The target is the helix-hairpin-helix repeat region of competence protein ComEA from Anaerotruncus. Its site comprises two helical stretches and their adjoining loops, and the binder is an antibody Fv.

Target: MDFKLGYGTLGLIALLLTATLIWYQVENAPLEVPAVIEFTPPPVLDPYPELAGVKININTATAEELDRLPGIGPAKAQAIREYIASHGPFVSVEQLLEVDGIGKETLGEIRRYITLE

Starting design: VH: DVQLQESGPSLVKPSQTLSLTCSVTGDSRSRRRQSWIRKFPGNRLEYMGYVLLTGLAIYNPSLKSRISITRDTSKNQYYLDLNSVTTEDTATYYCANNGTLYWGQGTLVTVSA VL: DIVLTQSPATLSVTPGNSVSLSCRASQSVGDFLHWYQQKSHESPRLLIKAANILVSGIPSRFSGSGSGTDFTLSINSVETEDFGMYFCQQLGNEHRTFGGGTKLEIK

Co-folded model of the target and the binder:
Amino acid sequence: MDFKLGYGTLGLIALLLTATLIWYQVENAPLEVPAVIEFTPPPVLDPYPELAGVKININTATAEELDRLPGIGPAKAQAIREYIASHGPFVSVEQLLEVDGIGKETLGEIRRYITLE
Amino acid sequence: DVQLQESGPSLVKPSQTLSLTCSVTGDSRSRRRQSWIRKFPGNRLEYMGYVLLTGLAIYNPSLKSRISITRDTSKNQYYLDLNSVTTEDTATYYCANNGTLYWGQGTLVTVSA
Amino acid sequence: DIVLTQSPATLSVTPGNSVSLSCRASQSVGDFLHWYQQKSHESPRLLIKAANILVSGIPSRFSGSGSGTDFTLSINSVETEDFGMYFCQQLGNEHRTFGGGTKLEIK
Repeated sequence: MDFKLGYGTLGLIALLLTATLIWYQVENAPLEVPAVIEFTPPPVLDPYPELAGVKININTATAEELDRLPGIGPAKAQAIREYIASHGPFVSVEQLLEVDGIGKETLGEIRRYITLE
Repeated sequence: DVQLQESGPSLVKPSQTLSLTCSVTGDSRSRRRQSWIRKFPGNRLEYMGYVLLTGLAIYNPSLKSRISITRDTSKNQYYLDLNSVTTEDTATYYCANNGTLYWGQGTLVTVSA
Repeated sequence: DIVLTQSPATLSVTPGNSVSLSCRASQSVGDFLHWYQQKSHESPRLLIKAANILVSGIPSRFSGSGSGTDFTLSINSVETEDFGMYFCQQLGNEHRTFGGGTKLEIK
């Protein structure tokens, strides 16, 4: 009998399982939605000058036009088109968060280059 | 698979608030919009509105003044509140996930004095 | 508001024959039209999205066509399980209006 299970080892195992569950819940806890984020982005030079002064209408754009957006490759461009087919045109840019592969970071990067009209 | 179950009262008096709950189980429950649709006697369907993961709700303009759709992500439950009901609100109420891809079985709500 | 008119109100068919169901919108909805089936005592089932896109798991005998204001659902070689109500829905605005339905029944 090379292993003996004492109260100390059971307690340690229970603590590790509890800590793991707490860590998992903290990592996956919903983030609070800020009331306003108007100030948060620092001033940045336009990293996509070829898009300067041109806004892409997300509701009518082709997959190729969408592919030109930062963080939007062919897969995400197609996911946007499929979302529109399933749910109708976007009425709010926040609906882009429902599209597979588009999170808050990607939405923040493309927001200045898109329109819904 | 996604499974949806509507629950709430089957009888509501006029002028009260109709409150329904949709409980969602399955693998796509956390990331998809949740919708409410109702079917009146006579087979007329009406799209009521939906709520996104973020809590943003979009309503049918015909109901906008008296409808509220909310969610509790910890319980994977979605709620419909319809204020100031009349007998014309008697219908079978459905919840749906991922737009209208997955439907619950529906619950009949009768509004009667 | 956009009105969807479905015709005929009732369509009687012998299994094995093909049918077409019409949905007409009072103004253009582009391709934003869905088709649903509802059998007795069941919830609606999405068949076709965006006028002509067959939903995964729906038999290939169902197809959709049209754009703008005139839309058609076609069922090639109707089977006994196909009888029931069929609805169209527009998604071009937030009303997301449904049509009045077509009842498909056995002849």

H: and L: mark the binder's heavy and light chains, each numbered sequentially; unprefixed residues belong to the target. All structures and outcomes here are computed predictions, not measurements. Each design is compared with the baseline, the best design so far.

## Design 1

H:Arg32 forms a salt bridge with Asp100, while H:Thr100 has no steady contact. Is H:R32K + H:T100E worth synthesizing for tighter binding?

Result: Likely yes, by prediction, and it becomes the baseline. H:Lys32 keeps the bridge and hydrogen-bonds to the Glu98 backbone; H:Glu100 makes no steady contact. H:Leu53 engages Glu98 and H:Gly99 bonds to His87, while the H:Arg33–Glu98 bridge, H:Tyr50–Gln95 bond and H:Ile58–Val91 contact disappear. The shorter lysine may let the loops settle differently, though neither substitution is isolated.

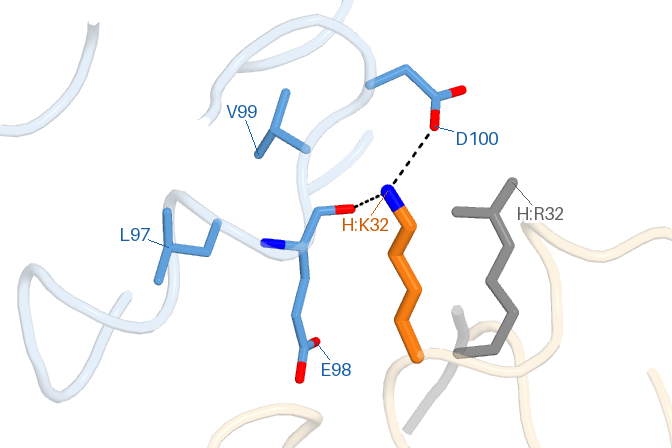
H:R32K near Glu98 and Asp100, with the old side chain gray, the new orange and target residues blue. Each close-up shows one of several predicted models, with close polar atoms joined by dashes; the description keeps to bonds found in a majority of the models.

## Design 2

H:Leu52 rests against Gln95, and H:Leu56 has no steady partner. What is the expected effect of H:L52R + H:L56M?

Result: It is expected to diminish binding. H:Arg52 still meets Gln95, and H:Met56 remains unengaged. H:Arg33 regains its bridge and L:Lys49 reaches Ala85, but H:Leu53 loses its backbone hydrogen bond to Glu98, which may outweigh both gains.

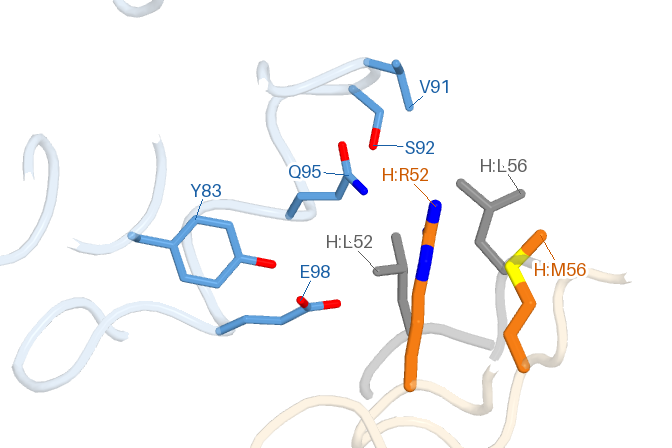
H:L52R + H:L56M, shown with Val91, Gln95 and Glu98.

## Design 3

H:Arg33 and L:Leu91 both lie against His87, while L:Gly92 grazes Pro89. Does H:R33L + L:L91I + L:G92Q enhance predicted affinity over the baseline?

Result: Yes, and all three carry forward. H:Leu33 keeps the His87 contact and adds a backbone hydrogen bond to Glu98. L:Ile91 covers His87 and Gly88, while L:Gln92 only brushes Pro89. Nonpolar packing around the histidine ring plausibly helps, but the credit cannot be divided.

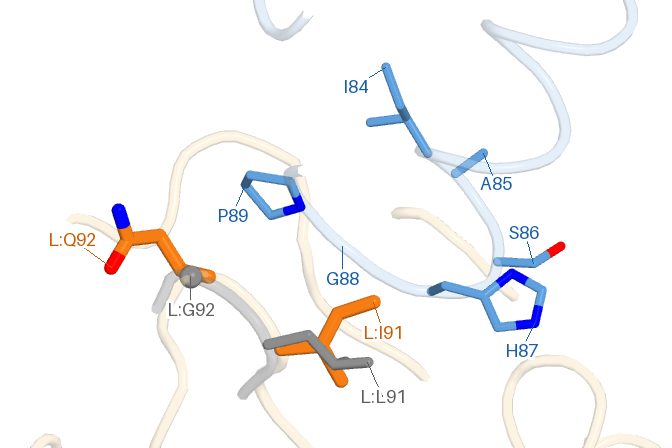
L:L91I + L:G92Q beside His87, Gly88 and Pro89.

## Design 4

L:Phe32 covers Ile84, Gly88 and Pro89, L:Lys49 hydrogen-bonds to Ser86, and L:Gln92 skims Pro89. What is the verdict on L:F32V + L:K49Q + L:Q92W?

Result: Strongly detrimental, as modelled. L:Val32 scarcely reaches Ile84, L:Gln49 touches Ser86 without the bond, and L:Trp92 adds no contact. Valine is probably too small to replace the ring's broad face.

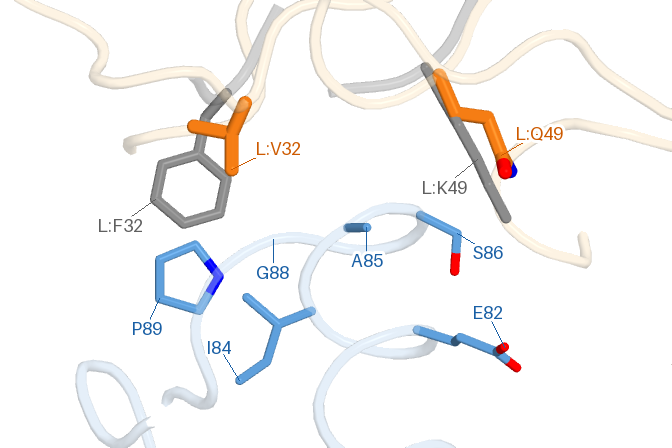
L:F32V + L:K49Q with Ile84, Ser86 and Pro89.

## Design 5

H:Tyr50 only grazes Val91, whereas L:Phe32 spans Ile84, Gly88 and Pro89. With H:Y50W + L:F32E, is binding tightened or loosened?

Result: Greatly loosened, in the prediction. No reliable pose emerges to show new contacts. A carboxylate probably suits that nonpolar patch poorly, though the bulkier tryptophan may also contribute.

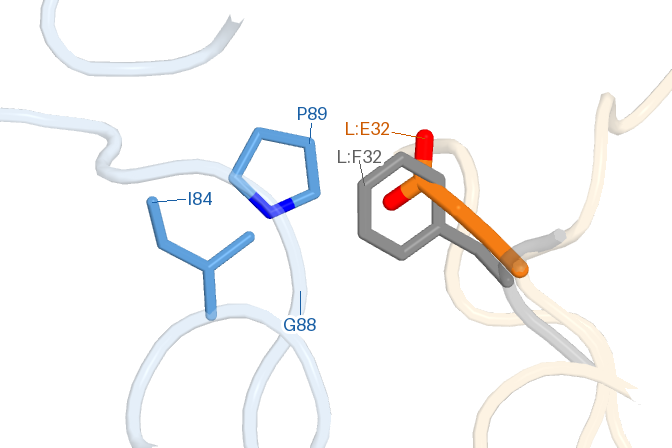
L:F32E laid onto the baseline pose near Ile84, Gly88 and Pro89.

## Design 6

H:Leu33 contacts His87 and bonds through backbone to Glu98; L:Lys49 bonds to Ser86. Is H:L33S + L:K49R worth making for tighter binding?

Result: No, it is predicted to bind worse. H:Ser33 hydrogen-bonds to Glu98 but gives up the His87 packing, and L:Arg49 touches Ser86 without bonding. Either loss could explain the decline.

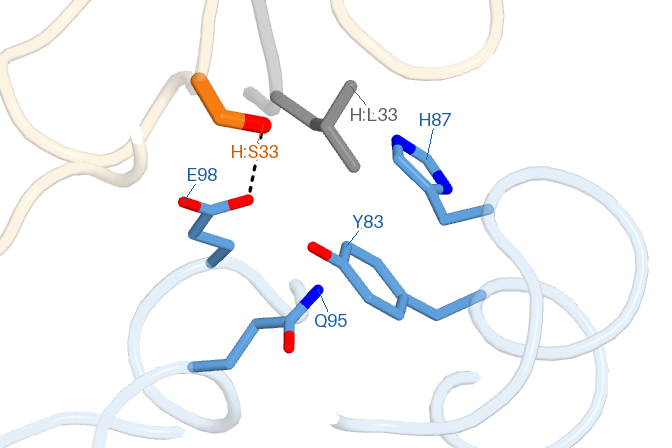
H:L33S among Tyr83, His87, Gln95 and Glu98.

## Design 7

L:Ala50 sits against Ala85, L:Gln92 brushes Pro89, and L:Arg96 hydrogen-bonds to the His87 backbone. How should L:A50I + L:Q92L + L:R96S affect binding?

Result: It is expected to diminish binding sharply. The model cannot place the binder confidently. Isoleucine may crowd Ala85, and serine is probably too short to supply arginine's bond.

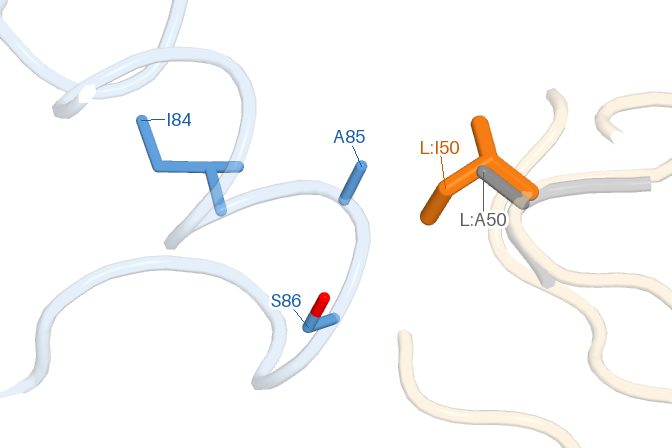
L:A50I overlaid on the baseline pose beside Ile84, Ala85 and Ser86.

## Design 8

H:Leu33 meets His87 and Glu98, H:Tyr50 skims Val91, and L:Ile91 lies against His87 and Gly88. Does H:L33P + H:Y50F + L:I91E show enhanced affinity?

Result: No, predicted affinity is greatly diminished, and the pose is uncertain. Proline lacks a backbone NH and could disrupt the Glu98 bond, while glutamate may bury a charge.

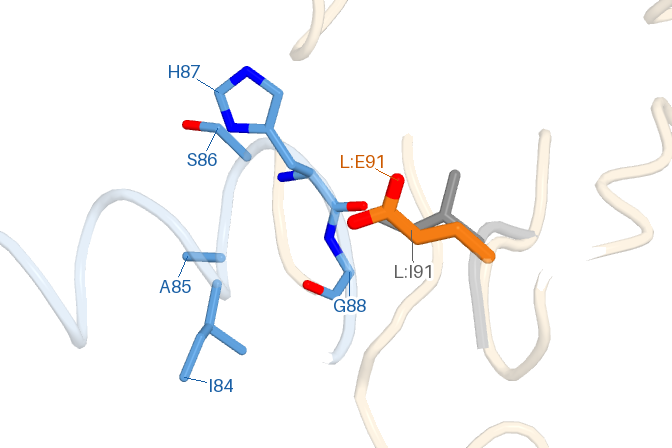
L:I91E laid onto the baseline pose near His87 and Gly88.

## Design 9

L:Ile91 contacts His87 and Gly88, and L:Arg96 bonds to the His87 backbone. What is the verdict on L:I91D + L:R96P?

Result: Predicted to be highly detrimental, with no dependable pose. Aspartate brings charge to a packing position and proline cannot donate a hydrogen bond, so both plausibly hurt.

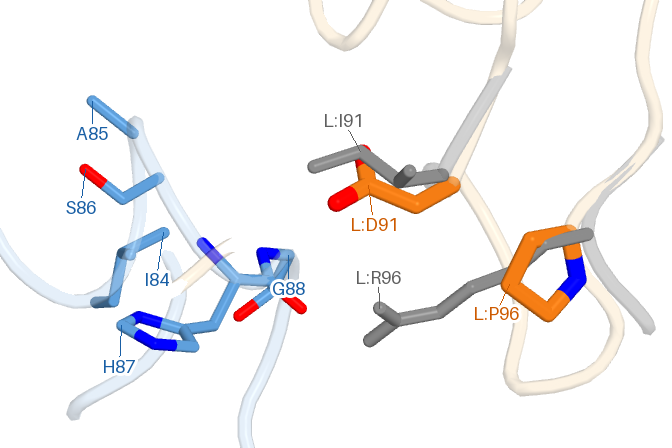
L:I91D + L:R96P overlaid on the baseline pose around His87 and Gly88.

## Design 10

H:Leu33 meets His87 and Glu98, L:Phe32 covers the Ile84 patch, and L:Arg96 bonds to His87. Does H:L33Q + L:F32V + L:R96Q tighten or loosen binding?

Result: Modelled binding is much looser, and no trustworthy pose appears. Changing three contacts around His87 probably removes too much support, though their individual costs are unknown.

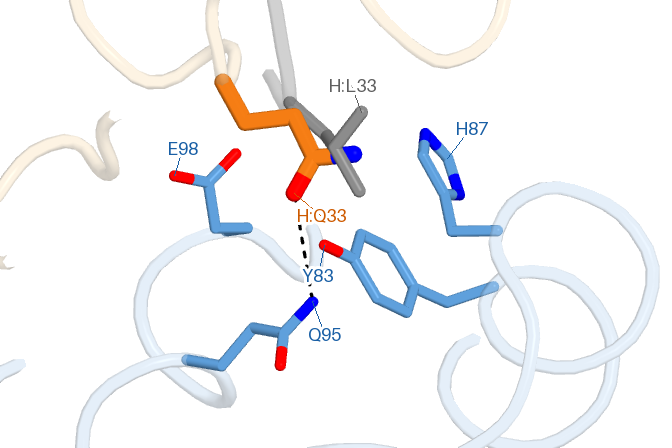
H:L33Q with Tyr83, His87, Gln95 and Glu98.

## Design 11

H:Leu33 contacts His87 and Glu98, H:Leu52 meets Gln95, and H:Gly99 makes a backbone hydrogen bond to His87. Is H:L33I + H:L52M + H:G99R worth synthesizing?

Result: No, it is expected to bind far worse. Its placement is unresolved. Replacing flexible glycine with a long cation is the most drastic change, but the other substitutions may matter too.

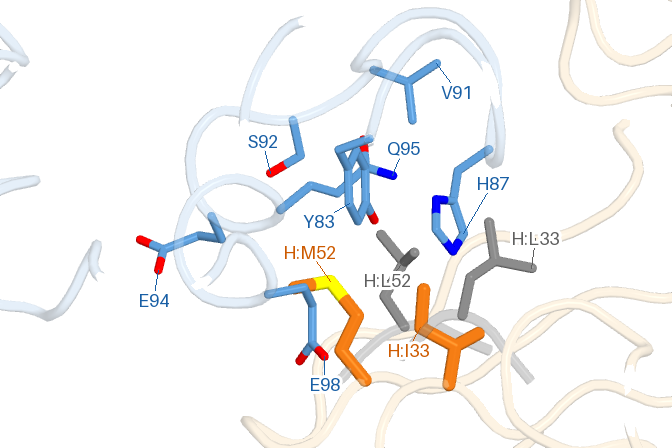
H:L33I + H:L52M with His87, Gln95 and Glu98.

## Design 12

L:Phe32 covers Ile84, Gly88 and Pro89, L:Ile91 meets His87 and Gly88, and L:Gln92 grazes Pro89. What effect is expected from L:F32W + L:I91N + L:Q92M?

Result: Binding is expected to fall steeply. L:Trp32 retains only Ile84, L:Asn91 and L:Met92 make glancing contacts, and L:His34 loses its bond and packing with Ser86. A larger ring and a polar neighbor may together unseat this segment.

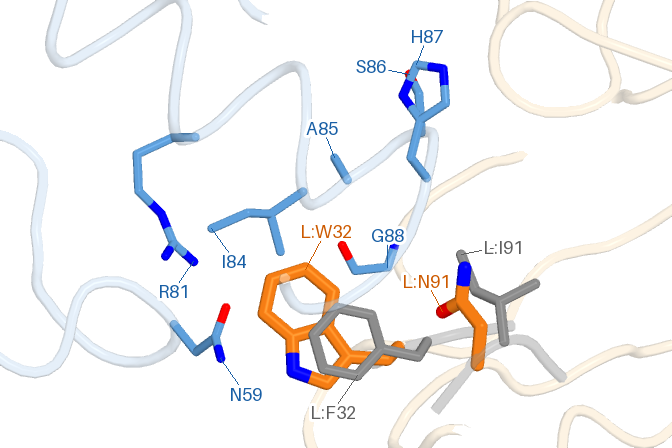
L:F32W + L:I91N beside Ile84, Ser86, His87 and Gly88.

## Design 13

H:Ser30 has no steady contact, while L:Ile91 rests on His87 and Gly88. Does H:S30A + L:I91L enhance affinity over the baseline?

Result: Yes, predicted affinity is enhanced, and this becomes the baseline. H:Ala30 remains unengaged, the restored L:Leu91 contacts only His87, and L:Lys49 loses its Ser86 packing but keeps the bond. These contacts do not explain the gain.

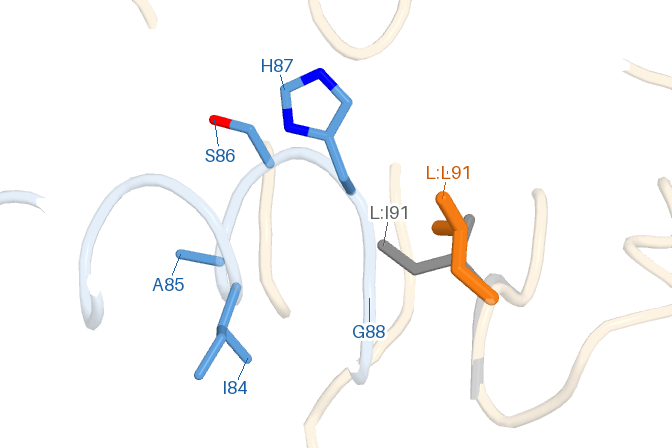
L:I91L near Ser86, His87 and Gly88.

## Design 14

H:Thr54 lies against Glu94, while H:Gly99 and L:Arg96 hydrogen-bond to His87. What is the verdict on H:T54S + H:G99K + L:R96F?

Result: Strongly detrimental, as computed. H:Lys99 keeps the backbone bond and packs against His87, but L:Phe96 and H:Ser54 only brush their partners. Packing on Glu98 shifts from H:Leu53 to H:Leu52. One likely cost is that phenylalanine cannot donate arginine's hydrogen bond.

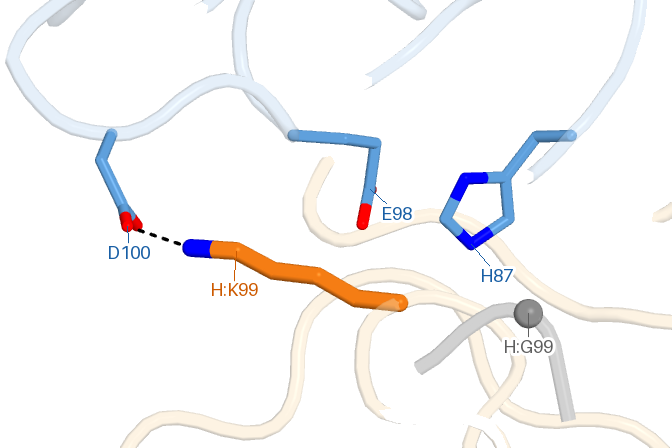
H:G99K near His87, Glu98 and Asp100, with the old binder laid onto the new pose.

## Design 15

L:Lys49 hydrogen-bonds to Ser86, and L:Leu91 contacts His87. With L:K49L + L:L91V, is binding tightened or loosened?

Result: Loosened, by the look of the prediction. L:Leu49 rests on Ala85, and L:Val91 meets His87 and Gly88. Since packing persists, the missing Ser86 bond is a plausible cause.

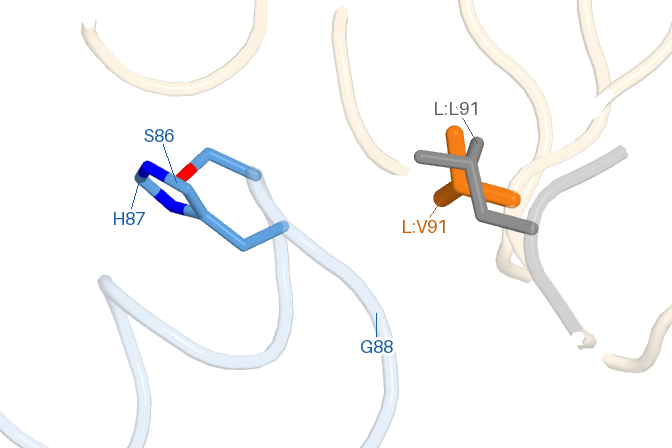
L:L91V beside Ser86, His87 and Gly88.

## Design 16

H:Thr54 touches Glu94, and L:Ala50 touches Ala85. Is H:T54S + L:A50D worth making for tighter binding?

Result: No, it is predicted to bind far worse. The pose changes: H:Ser54 bonds and packs with Glu98, while L:Asp50 has no steady contact. A charge may be unwelcome against Ala85's methyl group, though neither substitution is tested alone.

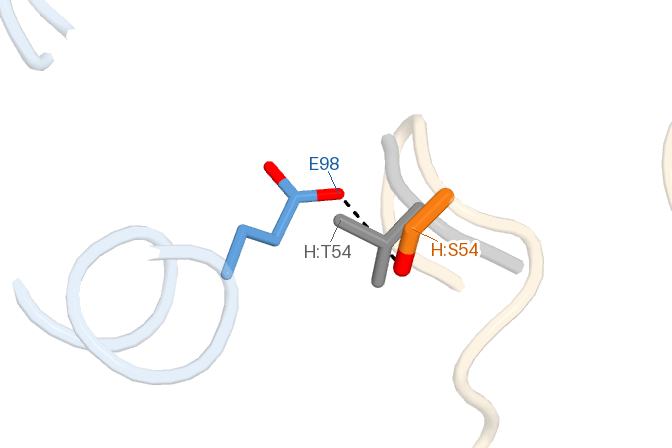
H:T54S beside Glu98, with the old binder laid onto the new pose.

## What the predictions favor

Design 13 is the overall best, with far better predicted binding than the start. It carries H:S30A + H:R32K + H:R33L + H:T100E + L:G92Q.

Final design: VH: DVQLQESGPSLVKPSQTLSLTCSVTGDSRARKLQSWIRKFPGNRLEYMGYVLLTGLAIYNPSLKSRISITRDTSKNQYYLDLNSVTTEDTATYYCANNGELYWGQGTLVTVSA VL: DIVLTQSPATLSVTPGNSVSLSCRASQSVGDFLHWYQQKSHESPRLLIKAANILVSGIPSRFSGSGSGTDFTLSINSVETEDFGMYFCQQLQNEHRTFGGGTKLEIK

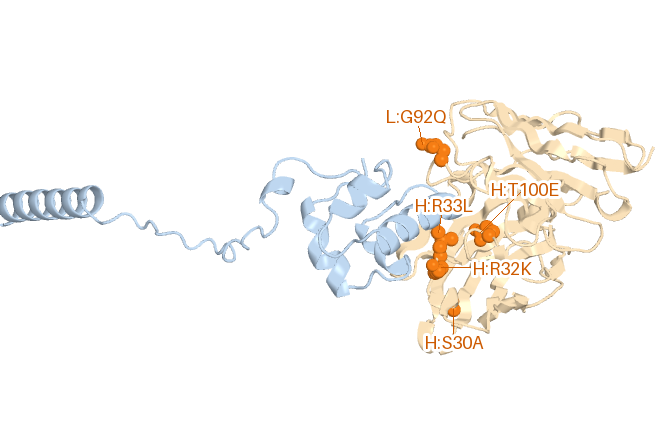
The final complex, with the target pale blue, the binder pale orange and side chains changed from the start as orange spheres.

Because substitutions always come in groups, preferences at single positions are inferences. The predictions favor surrounding His87 with nonpolar H:Leu33 and L:Leu91, plus hydrogen bonds from H:Gly99 and L:Arg96. Nearby, they favor the flat ring of L:Phe32 across Ile84, Gly88 and Pro89, small L:Ala50 against Ala85, and polar L:His34 and L:Lys49 bonding to Ser86.

On the acidic side, they favor positive H:Lys32 at Asp100, backbone bonds to Glu98, and packing from H:Leu52, H:Leu53 and H:Thr54.

They disfavor designs that replace L:Phe32, L:Lys49 or L:Arg96, enlarge H:Gly99 or L:Ala50, or put a polar or acidic side chain in place of either leucine beside His87.